# Designing a nanobody against the UPF0235 protein H7X97_09920

The target is H7X97_09920, a UPF0235 family protein from Verrucomicrobiota.

Target sequence: MFSFLQSHPDGVYLTVKVQPRSSSNQIGAPIGNALKIKVTAPPVDSAANQAVIEILSRRLDCPKSMIRLVNGQTSRIKTVYIQEFTVEMVVERLNLKAGPDSDEVPKETGGR

Its binding site combines a strand and loop at S7 to G11, the stretch from Q83 to T86, helical residues E88, M89, E92 and R93, and a neighbouring patch around C62 and M66. The binder is a nanobody of 112 residues, numbered sequentially rather than by an antibody scheme.

Starting binder sequence: EVQLVESGGGLVQAGGSLRLSCVASGISISGRILAWYRQPPGNERDWVATISKRMTSYADSVKGRFTVSRDNAKNTLYLQMNSLEPEDTATYYCWDQRENIWGQGTLVTVSS

This is the structural model for those sequences.
Amino acid sequence: MFSFLQSHPDGVYLTVKVQPRSSSNQIGAPIGNALKIKVTAPPVDSAANQAVIEILSRRLDCPKSMIRLVNGQTSRIKTVYIQEFTVEMVVERLNLKAGPDSDEVPKETGGR
Amino acid sequence: EVQLVESGGGLVQAGGSLRLSCVASGISISGRILAWYRQPPGNERDWVATISKRMTSYADSVKGRFTVSRDNAKNTLYLQMNSLEPEDTATYYCWDQRENIWGQGTLVTVSS
Repeated sequence: MFSFLQSHPDGVYLTVKVQPRSSSNQIGAPIGNALKIKVTAPPVDSAANQAVIEILSRRLDCPKSMIRLVNGQTSRIKTVYIQEFTVEMVVERLNLKAGPDSDEVPKETGGR
Repeated sequence: EVQLVESGGGLVQAGGSLRLSCVASGISISGRILAWYRQPPGNERDWVATISKRMTSYADSVKGRFTVSRDNAKNTLYLQMNSLEPEDTATYYCWDQRENIWGQGTLVTVSS
């Protein structure tokens, strides 16, 4: 169970923390209540927002149109909405592991 | 009132196959995010498979062996389980994300 994933009737909200000016665009580790996403662009412009959507689209193996930025357009902390996903699908496709406090049982957490 | 009712569980030898059904009432399953979970004896409930309007997804442990599908005309979700292993022994549940409703479960026992 990850605090940065929140189930919604038709999808999942995902909270990310953008690490700007990185050497490449990639998904990092969970940090606090967010999933780290490394981007080459500054965090406050459309290039960073587009990079977040692009990385997620590739890793989730879904069209970009299913992913939208719902909050944090000019912030390091951004919230995206992912249509037609469950929390477990996101965990599986992003290969997320248990956090430091073992609040996530490996592969056993569900949508309960 | 929304209800999900699983059926099709039973005892099967390792290597065998079984098809589970989940009949929904009070909702139309068309286009919804629906999932199968399982709870091995004495363990937490684990995600198995999800079907949405445009996608299916599977836990790594069942990929290639299990198939989720639906029949909108019968308002029924299916899980076809092939190449069953003793580790697949569990109570299997269907789940509707929109209403956050679970079925009562159907027991699958795989003997060696």

All structures and outcomes here are model predictions, and experiments might show something different.

At the start, the binder's CDR2 loop lies along the target's E84, M66 and M89, while CDR3 reaches the target's H8 to G11. Binder framework residues Y37 and W47 rest on the helix carrying E88. Each candidate is made from, and compared with, the best design so far, called the parent.

## CDR2 and the loops beside it

Is S52T/Y58N predicted to improve on the parent? Yes, it is an improvement, and it becomes the new parent. Threonine keeps serine's hydroxyl and the hydrogen bond to the target's E84, and adds a methyl group and contact with the target's M89. Binder position 58 only grazes the target's E92 with either side chain, while binder Y37 loses its hydrogen bond to the target's E88. The extra packing is a plausible reason for the gain, though neither change is tested alone.

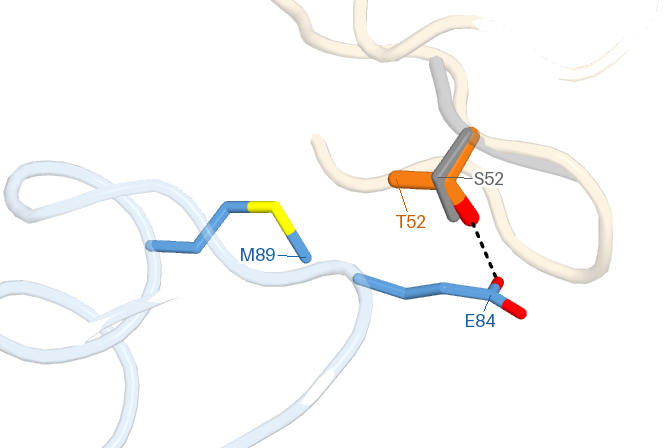
S52T is shown beside the target's E84 and M89, with the old side chain gray, the new one orange and target residues blue. Here and below, any dashes link polar atoms that lie close in one sampled model; a bond that most other predictions lack is treated as absent in the text.

Would I33V/K53P hurt how this binder sticks to the target? No, it is predicted to have no real effect, so the parent stays. The shorter valine in CDR1 keeps contact with the target's E84 but no longer reaches D10. Proline rests against E84, which the lysine hardly touched. Binder Y37 regains its bond to the target's E88 while binder M55 slips off E84, so small gains and losses may cancel.

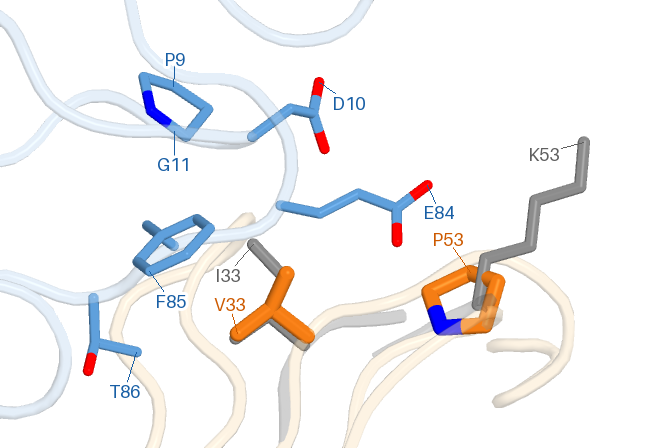
I33V/K53P is shown near the target's D10 and E84.

Is R54Y/R98Y positive, negative or null for affinity? Strongly negative, by prediction. In the parent, binder R54 forms a salt bridge with the target's E84, and binder R98 forms one with D10. The tyrosines still pack against the target but have no positive charge to offer these acids. The hydrogen bonds to E84 from binder T52 and the backbone at 54 also disappear. Packing seems a poor substitute for charge pairing here.

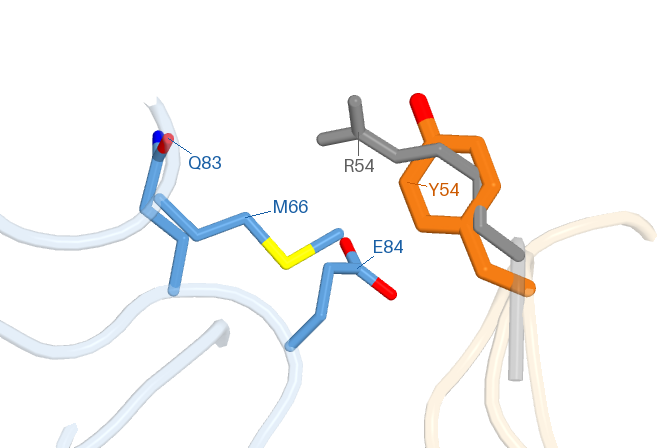
R54Y is shown with the target's M66, Q83 and E84.

Is I33M/M55W expected to be an improvement? No, it is a large step backward. Methionine at 33 extends its reach to the target's F85 and T86, and tryptophan at 55 trades the target's E84 for C62 and P63. Yet binder T56 loses its backbone hydrogen bond to the target's R93, and binder Q97 comes off the target's P9. The larger side chains may displace their neighbours even as they find new contacts.

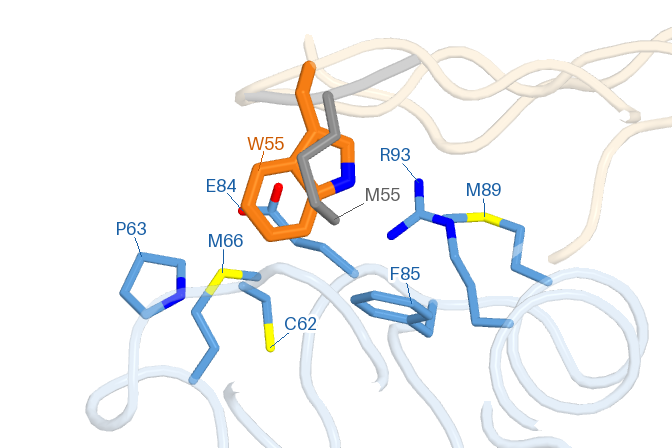
M55W is shown among the target's C62, P63, M66 and F85.

Would T50L/R54H/S57H weaken binding? Yes, it is predicted to hurt badly, and the candidate has no reliable bound structure. In the parent, binder T50 and S57 lie against the target's M89, with S57 also hydrogen-bonding to R93. Both become bulkier, while a mostly neutral histidine replaces the arginine paired with the target's E84. Crowding and lost charge are both possible causes.

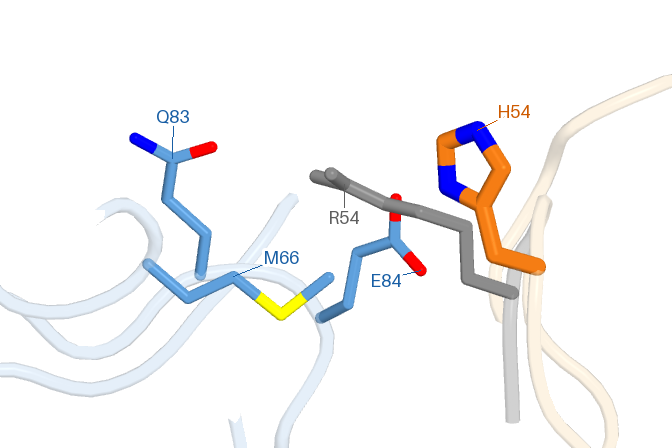
R54H is shown with the target's M66, Q83 and E84.

## The target's E84 and its P9 loop

How does T52R/S57Q/Q97L rate for affinity? Very negative, most likely, as the model cannot place it on the target with confidence. The parent's Q97 hydrogen-bonds to the backbone of the target's H8, G11 and F85, which leucine's hydrocarbon side chain cannot do. Long side chains also replace the compact T52 and S57 beside the target's M89. Any of these changes could be responsible.

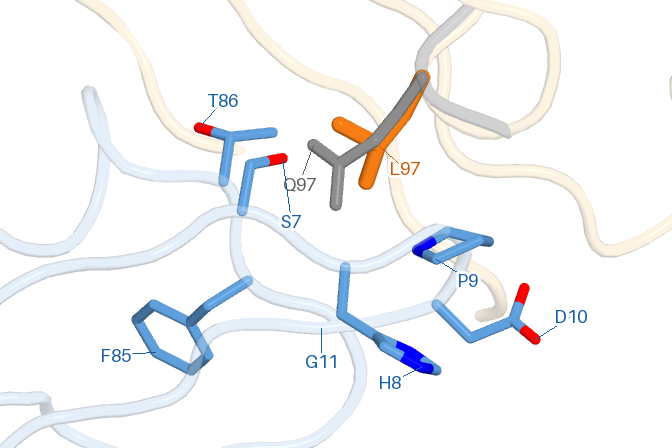
Q97L, laid onto the parent's pose, is shown near the target's H8, P9, G11 and F85.

Is R54L/T56D predicted to beat the parent? No, it falls far behind. Leucine only brushes the target's M66 and E84, giving up the arginine's packing, salt bridge and backbone hydrogen bond. Aspartate might seem a natural partner for the target's R93, but it scarcely reaches it, and the backbone bond made by binder T56 is lost. This part of CDR2 appears to loosen from the surface.

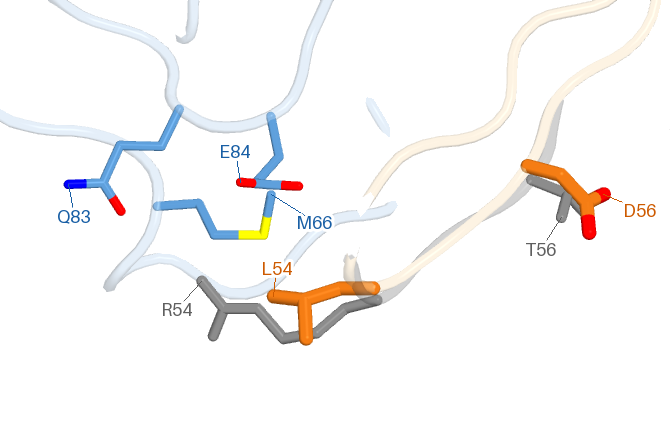
R54L/T56D is shown with the target's M66, Q83 and E84.

Would T50Y/K53Y/R98K hurt binding? Yes, severely in the prediction, which yields no dependable complex. Tyrosine is much larger than the binder's T50, which sits against the target's M89, whereas binder K53 has little contact to lose. Lysine at 98 keeps the charge that faces the target's D10 but lacks arginine's broad, flat hydrogen-bonding group. With no structure to inspect, the cause stays open.

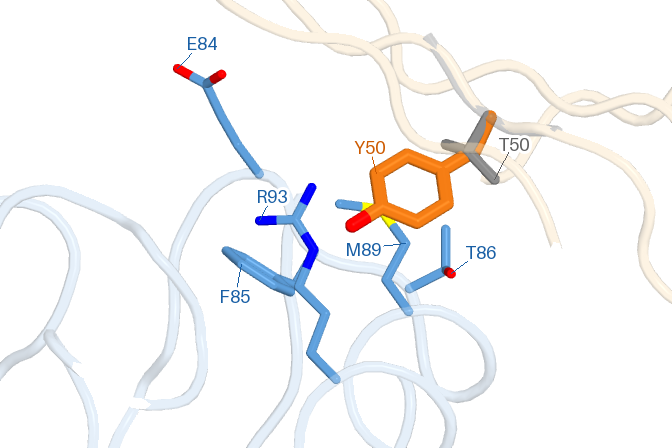
T50Y, laid onto the parent's pose, is shown near the target's T86 and M89.

Is R54M/N58V positive, negative or null? Strongly negative for predicted affinity. Methionine mimics arginine's long stem, keeping the packing on the target's M66 and E84 and the backbone hydrogen bond, but it cannot form the salt bridge. Position 58 remains peripheral. Binder T56 and Q97 also lose their holds on the target's R93 and P9, respectively. The result suggests that shape alone is not enough at 54.

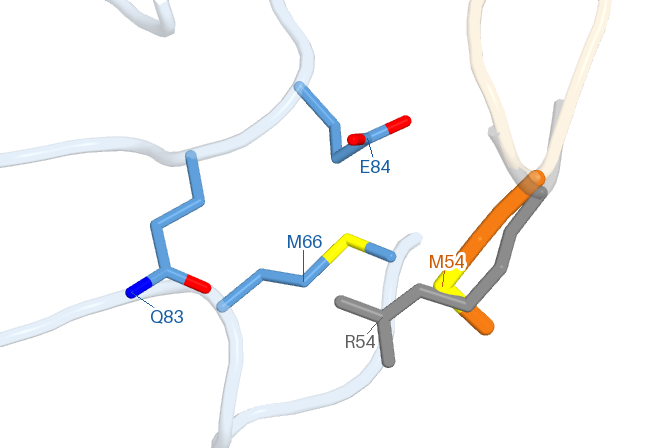
R54M is shown with the target's M66, Q83 and E84.

Does R54F/R98H improve on the parent in the model? No, it is a step backward. Phenylalanine packs against the target's M66 and E84, and histidine against P9, but the salt bridges to E84 and D10 vanish, along with the hydrogen bonds to E84 from binder T52 and the backbone at 54. The contacts do not explain why this costs less than R54Y/R98Y.

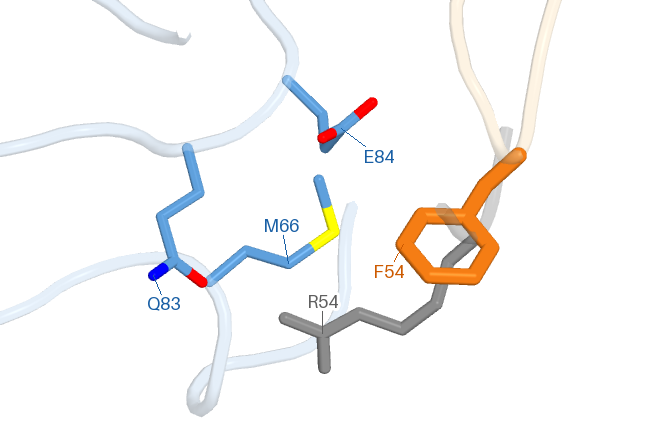
R54F is shown with the target's M66, Q83 and E84.

## The middle of CDR2

Would T52I/A59M hurt how the binder sticks? Yes, it is predicted to hurt a great deal, and no convincing binding mode emerges. Isoleucine is branched like threonine but is larger and lacks the hydroxyl that bonds to the target's E84. Binder A59 only skims the target's E92, so position 52 is the likelier culprit, although the added bulk of methionine could contribute.

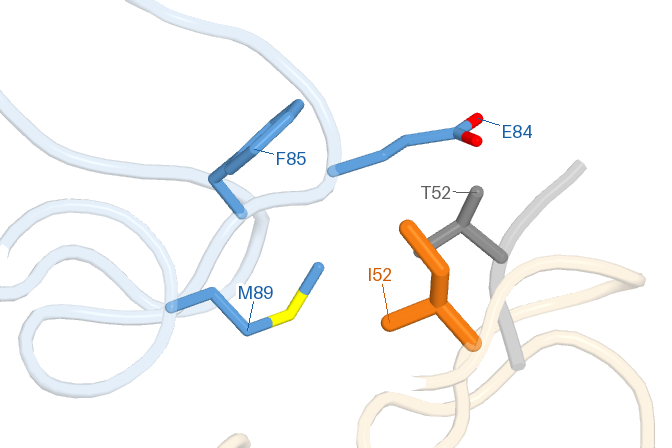
T52I is shown with the target's E84, F85 and M89.

How does T52S/R54Y/W95F rate? Strongly negative for computed affinity. Serine bonds to the backbone of the target's E84 but gives up M89. Tyrosine loses the salt bridge, the backbone hydrogen bond and the contact with the target's M66, and phenylalanine at 95 drops a faint contact with the target's T86. Binder Q97 also loses its bond to the target's F85. Binder Y37 regains its bond to the target's E88, which seems too little to compensate.

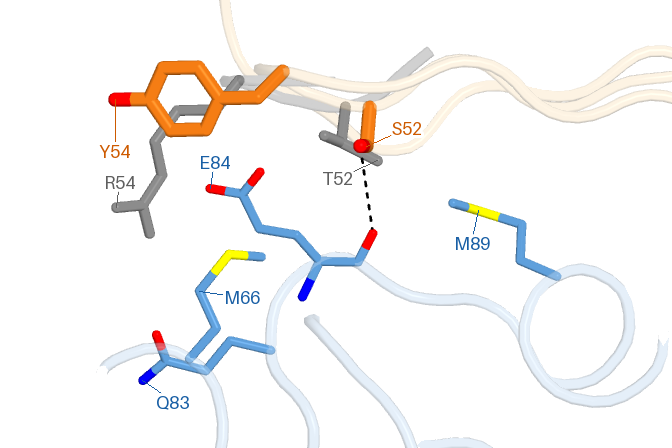
T52S/R54Y is shown with the target's M66, Q83, E84 and M89.

Is K53P/M55L/S57G predicted to be an improvement? Yes, and this candidate becomes the parent. Proline lies against the target's E84, and leucine exchanges E84 for M89 while keeping M66 and F85, an entirely hydrophobic set of partners. Glycine gives up serine's packing on M89 and its hydrogen bond to the target's R93. However, binder T50 gains a hydrogen bond to the target's T86, and binder R54 gains one to Q83. The loop may settle into a better fit, though no single change can take the credit.

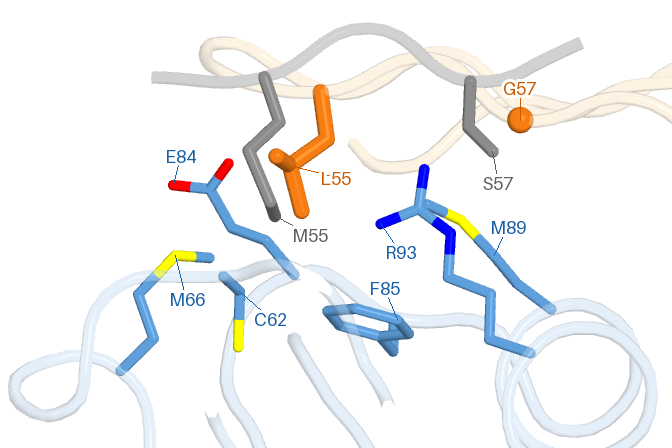
M55L/S57G is shown with the target's M66, F85, M89 and R93.

Would T52E/R98K damage binding? Yes, heavily by prediction, leaving the binder's placement uncertain. Glutamate puts a negative charge where the binder's T52 bonded to the target's E84, so repulsion is a reasonable guess. Lysine again replaces the arginine facing the target's D10, but its own effect cannot be separated out.

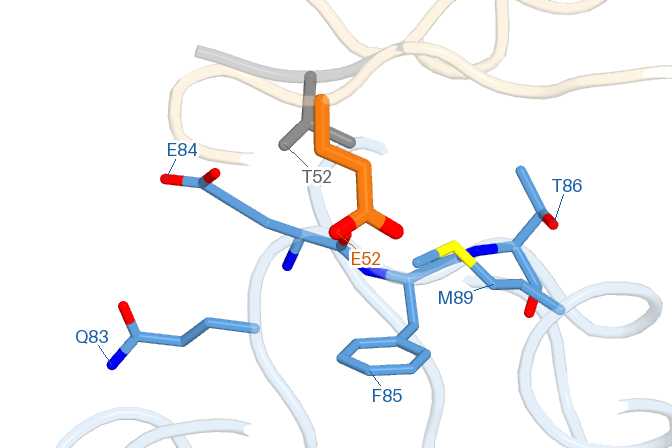
T52E, laid onto the parent's pose, is shown near the target's E84, F85 and M89.

Is T52Q/P53N/R54N positive, negative or null? Very negative, most likely, with no trustworthy model of the complex. All three parent residues touch the target's E84, and binder R54 also reaches Q83 and M66. The new amides can form hydrogen bonds, but glutamine is longer than threonine, and asparagine has neither proline's rigidity nor arginine's reach and charge. Polarity alone appears insufficient.

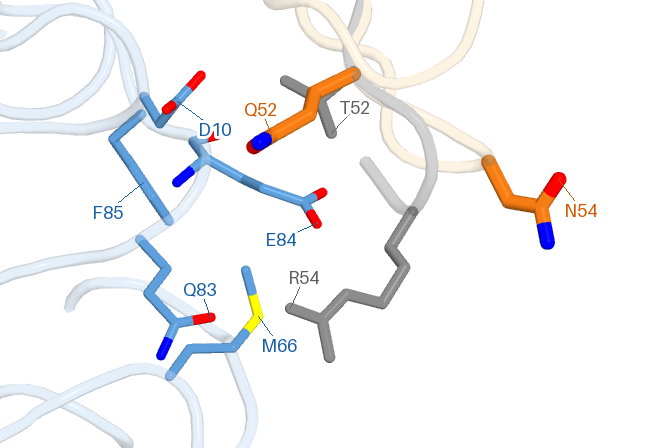
T52Q/R54N, laid onto the parent's pose, is shown near the target's M66, Q83 and E84.

## Around the target's T86, M89 and D10

Is T56A/G57S expected to improve on the parent? No, it is a step backward. Alanine keeps the backbone hydrogen bond to the target's R93, and serine recovers its packing on M89 and its own bond to R93. But binder T50 loses its hydrogen bond to the target's T86. That bond arrived in the candidate that introduced G57, hinting that having no side chain at 57 helps the loop sit well, although T56A may also matter.

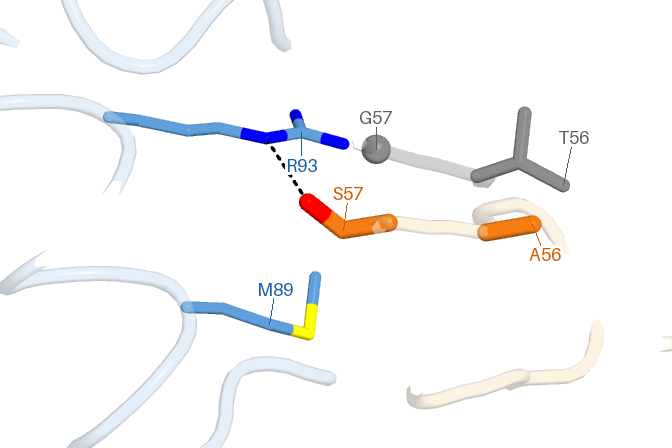
T56A/G57S is shown beside the target's M89 and R93.

Would I33F/T56V/R98L hurt binding? Yes, the predicted loss is large. Leucine still packs on the target's P9 but forfeits the salt bridge to D10, while valine preserves the backbone bond to R93. Phenylalanine reaches the target's T86, and binder T50 loses its hold on that residue, perhaps crowded out. Binder Y37 also stops packing on the target's E88. New contacts with the target's E84 from binder T52 and L55 do not rescue the candidate.

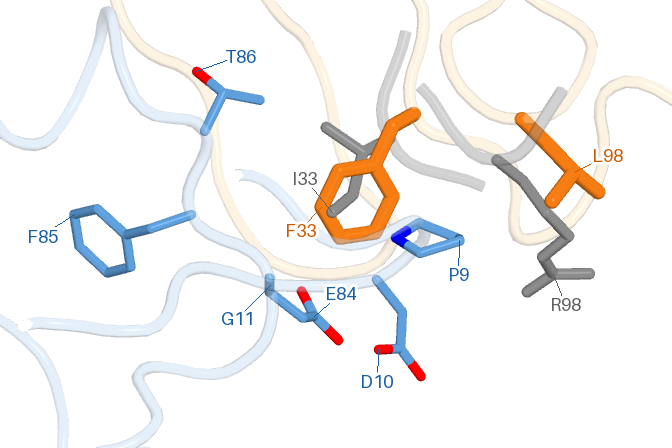
I33F/R98L is shown near the target's P9, D10, E84 and T86.

How does T50N/L55K/N100T rate for affinity? Strongly negative, most likely, and the model settles on no clear arrangement. Lysine brings a charge to where binder L55 nestles among the target's M66, F85 and M89. Asparagine alters the shape of the residue bonded to the target's T86. Binder N100 has no lasting contact with the target, so the other two changes are the more plausible causes.

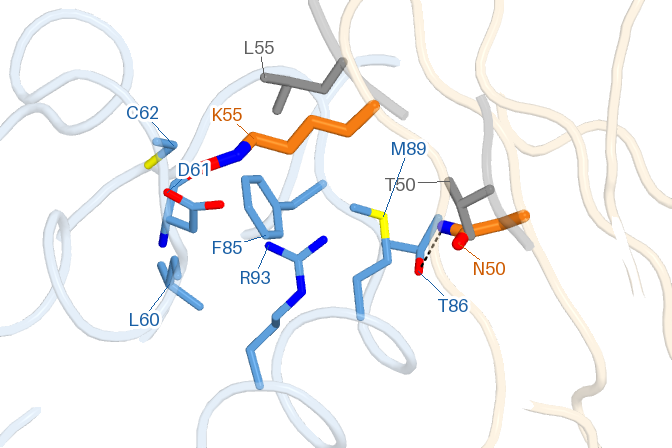
T50N/L55K, laid onto the parent's pose, is shown near the target's F85, T86 and M89.

Is I33V/N58Y predicted to improve on the parent? Yes, and it is carried forward. Valine keeps isoleucine's contacts with the target's D10 and E84, and the restored tyrosine only grazes E92. Binder R98 gains a backbone-to-backbone hydrogen bond with the target's P9, while binder D60 loses a backbone bond to E92. A smaller residue at 33 may let CDR3 approach more closely. However, I33V brought no gain when paired with K53P earlier, so any benefit may depend on its surroundings.

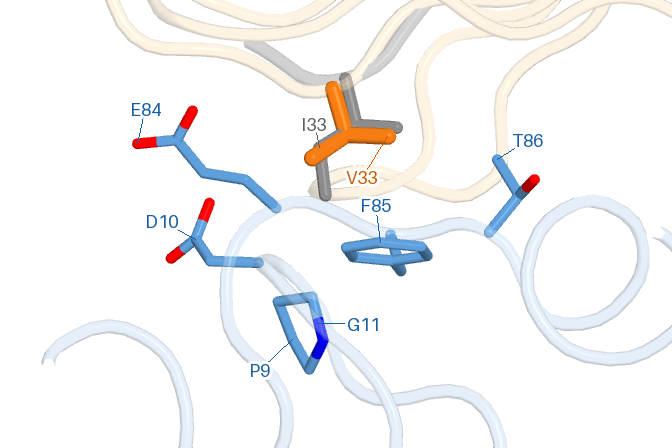
I33V is shown near the target's P9, D10 and E84.

## What this target wants from a binder

The best design overall carries I33V/S52T/K53P/M55L/S57G, with the original Y58 back in place. It is predicted to bind far better than the starting nanobody, and its interface is modelled with confidence.

Final binder sequence: EVQLVESGGGLVQAGGSLRLSCVASGISISGRVLAWYRQPPGNERDWVATITPRLTGYADSVKGRFTVSRDNAKNTLYLQMNSLEPEDTATYYCWDQRENIWGQGTLVTVSS

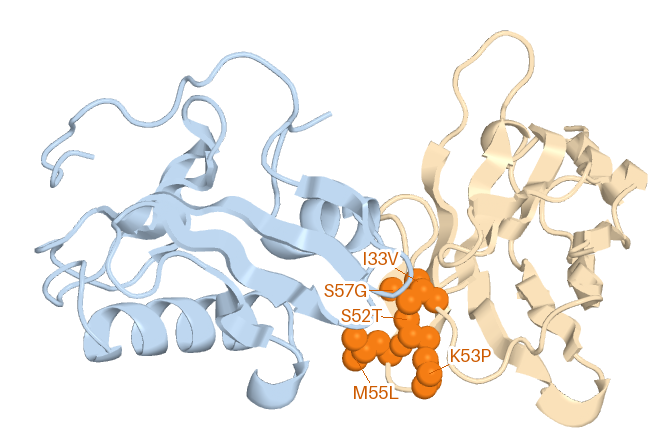
The whole final complex is shown with the target pale blue, the binder pale orange and the side chains that differ from the start as orange spheres.

The predictions favor arginine at binder positions 54 and 98, paired with the target's E84 and D10. Every candidate that replaces either one fares worse, although always in company with other changes. They also favor small hydroxyl-bearing residues at binder positions 50 and 52, with threonines bonding to the target's T86 and E84.

Around these polar contacts, the preferred binder side chains are compact: valine at 33, proline at 53, glycine at 57, and leucine at 55 against the target's M66, F85 and M89. The best design also keeps binder Q97 bonded to the target's backbone, the backbone of T56 bonded to the target's R93, and framework Y37 and W47 on the E88 helix.

The predictions argue against extra bulk at binder positions 33, 50, 52, 55 and 57, against an acid facing the target's E84, and against a charge in its hydrophobic patch. On this surface, added packing does not appear to repay a lost salt bridge or a displaced neighbour.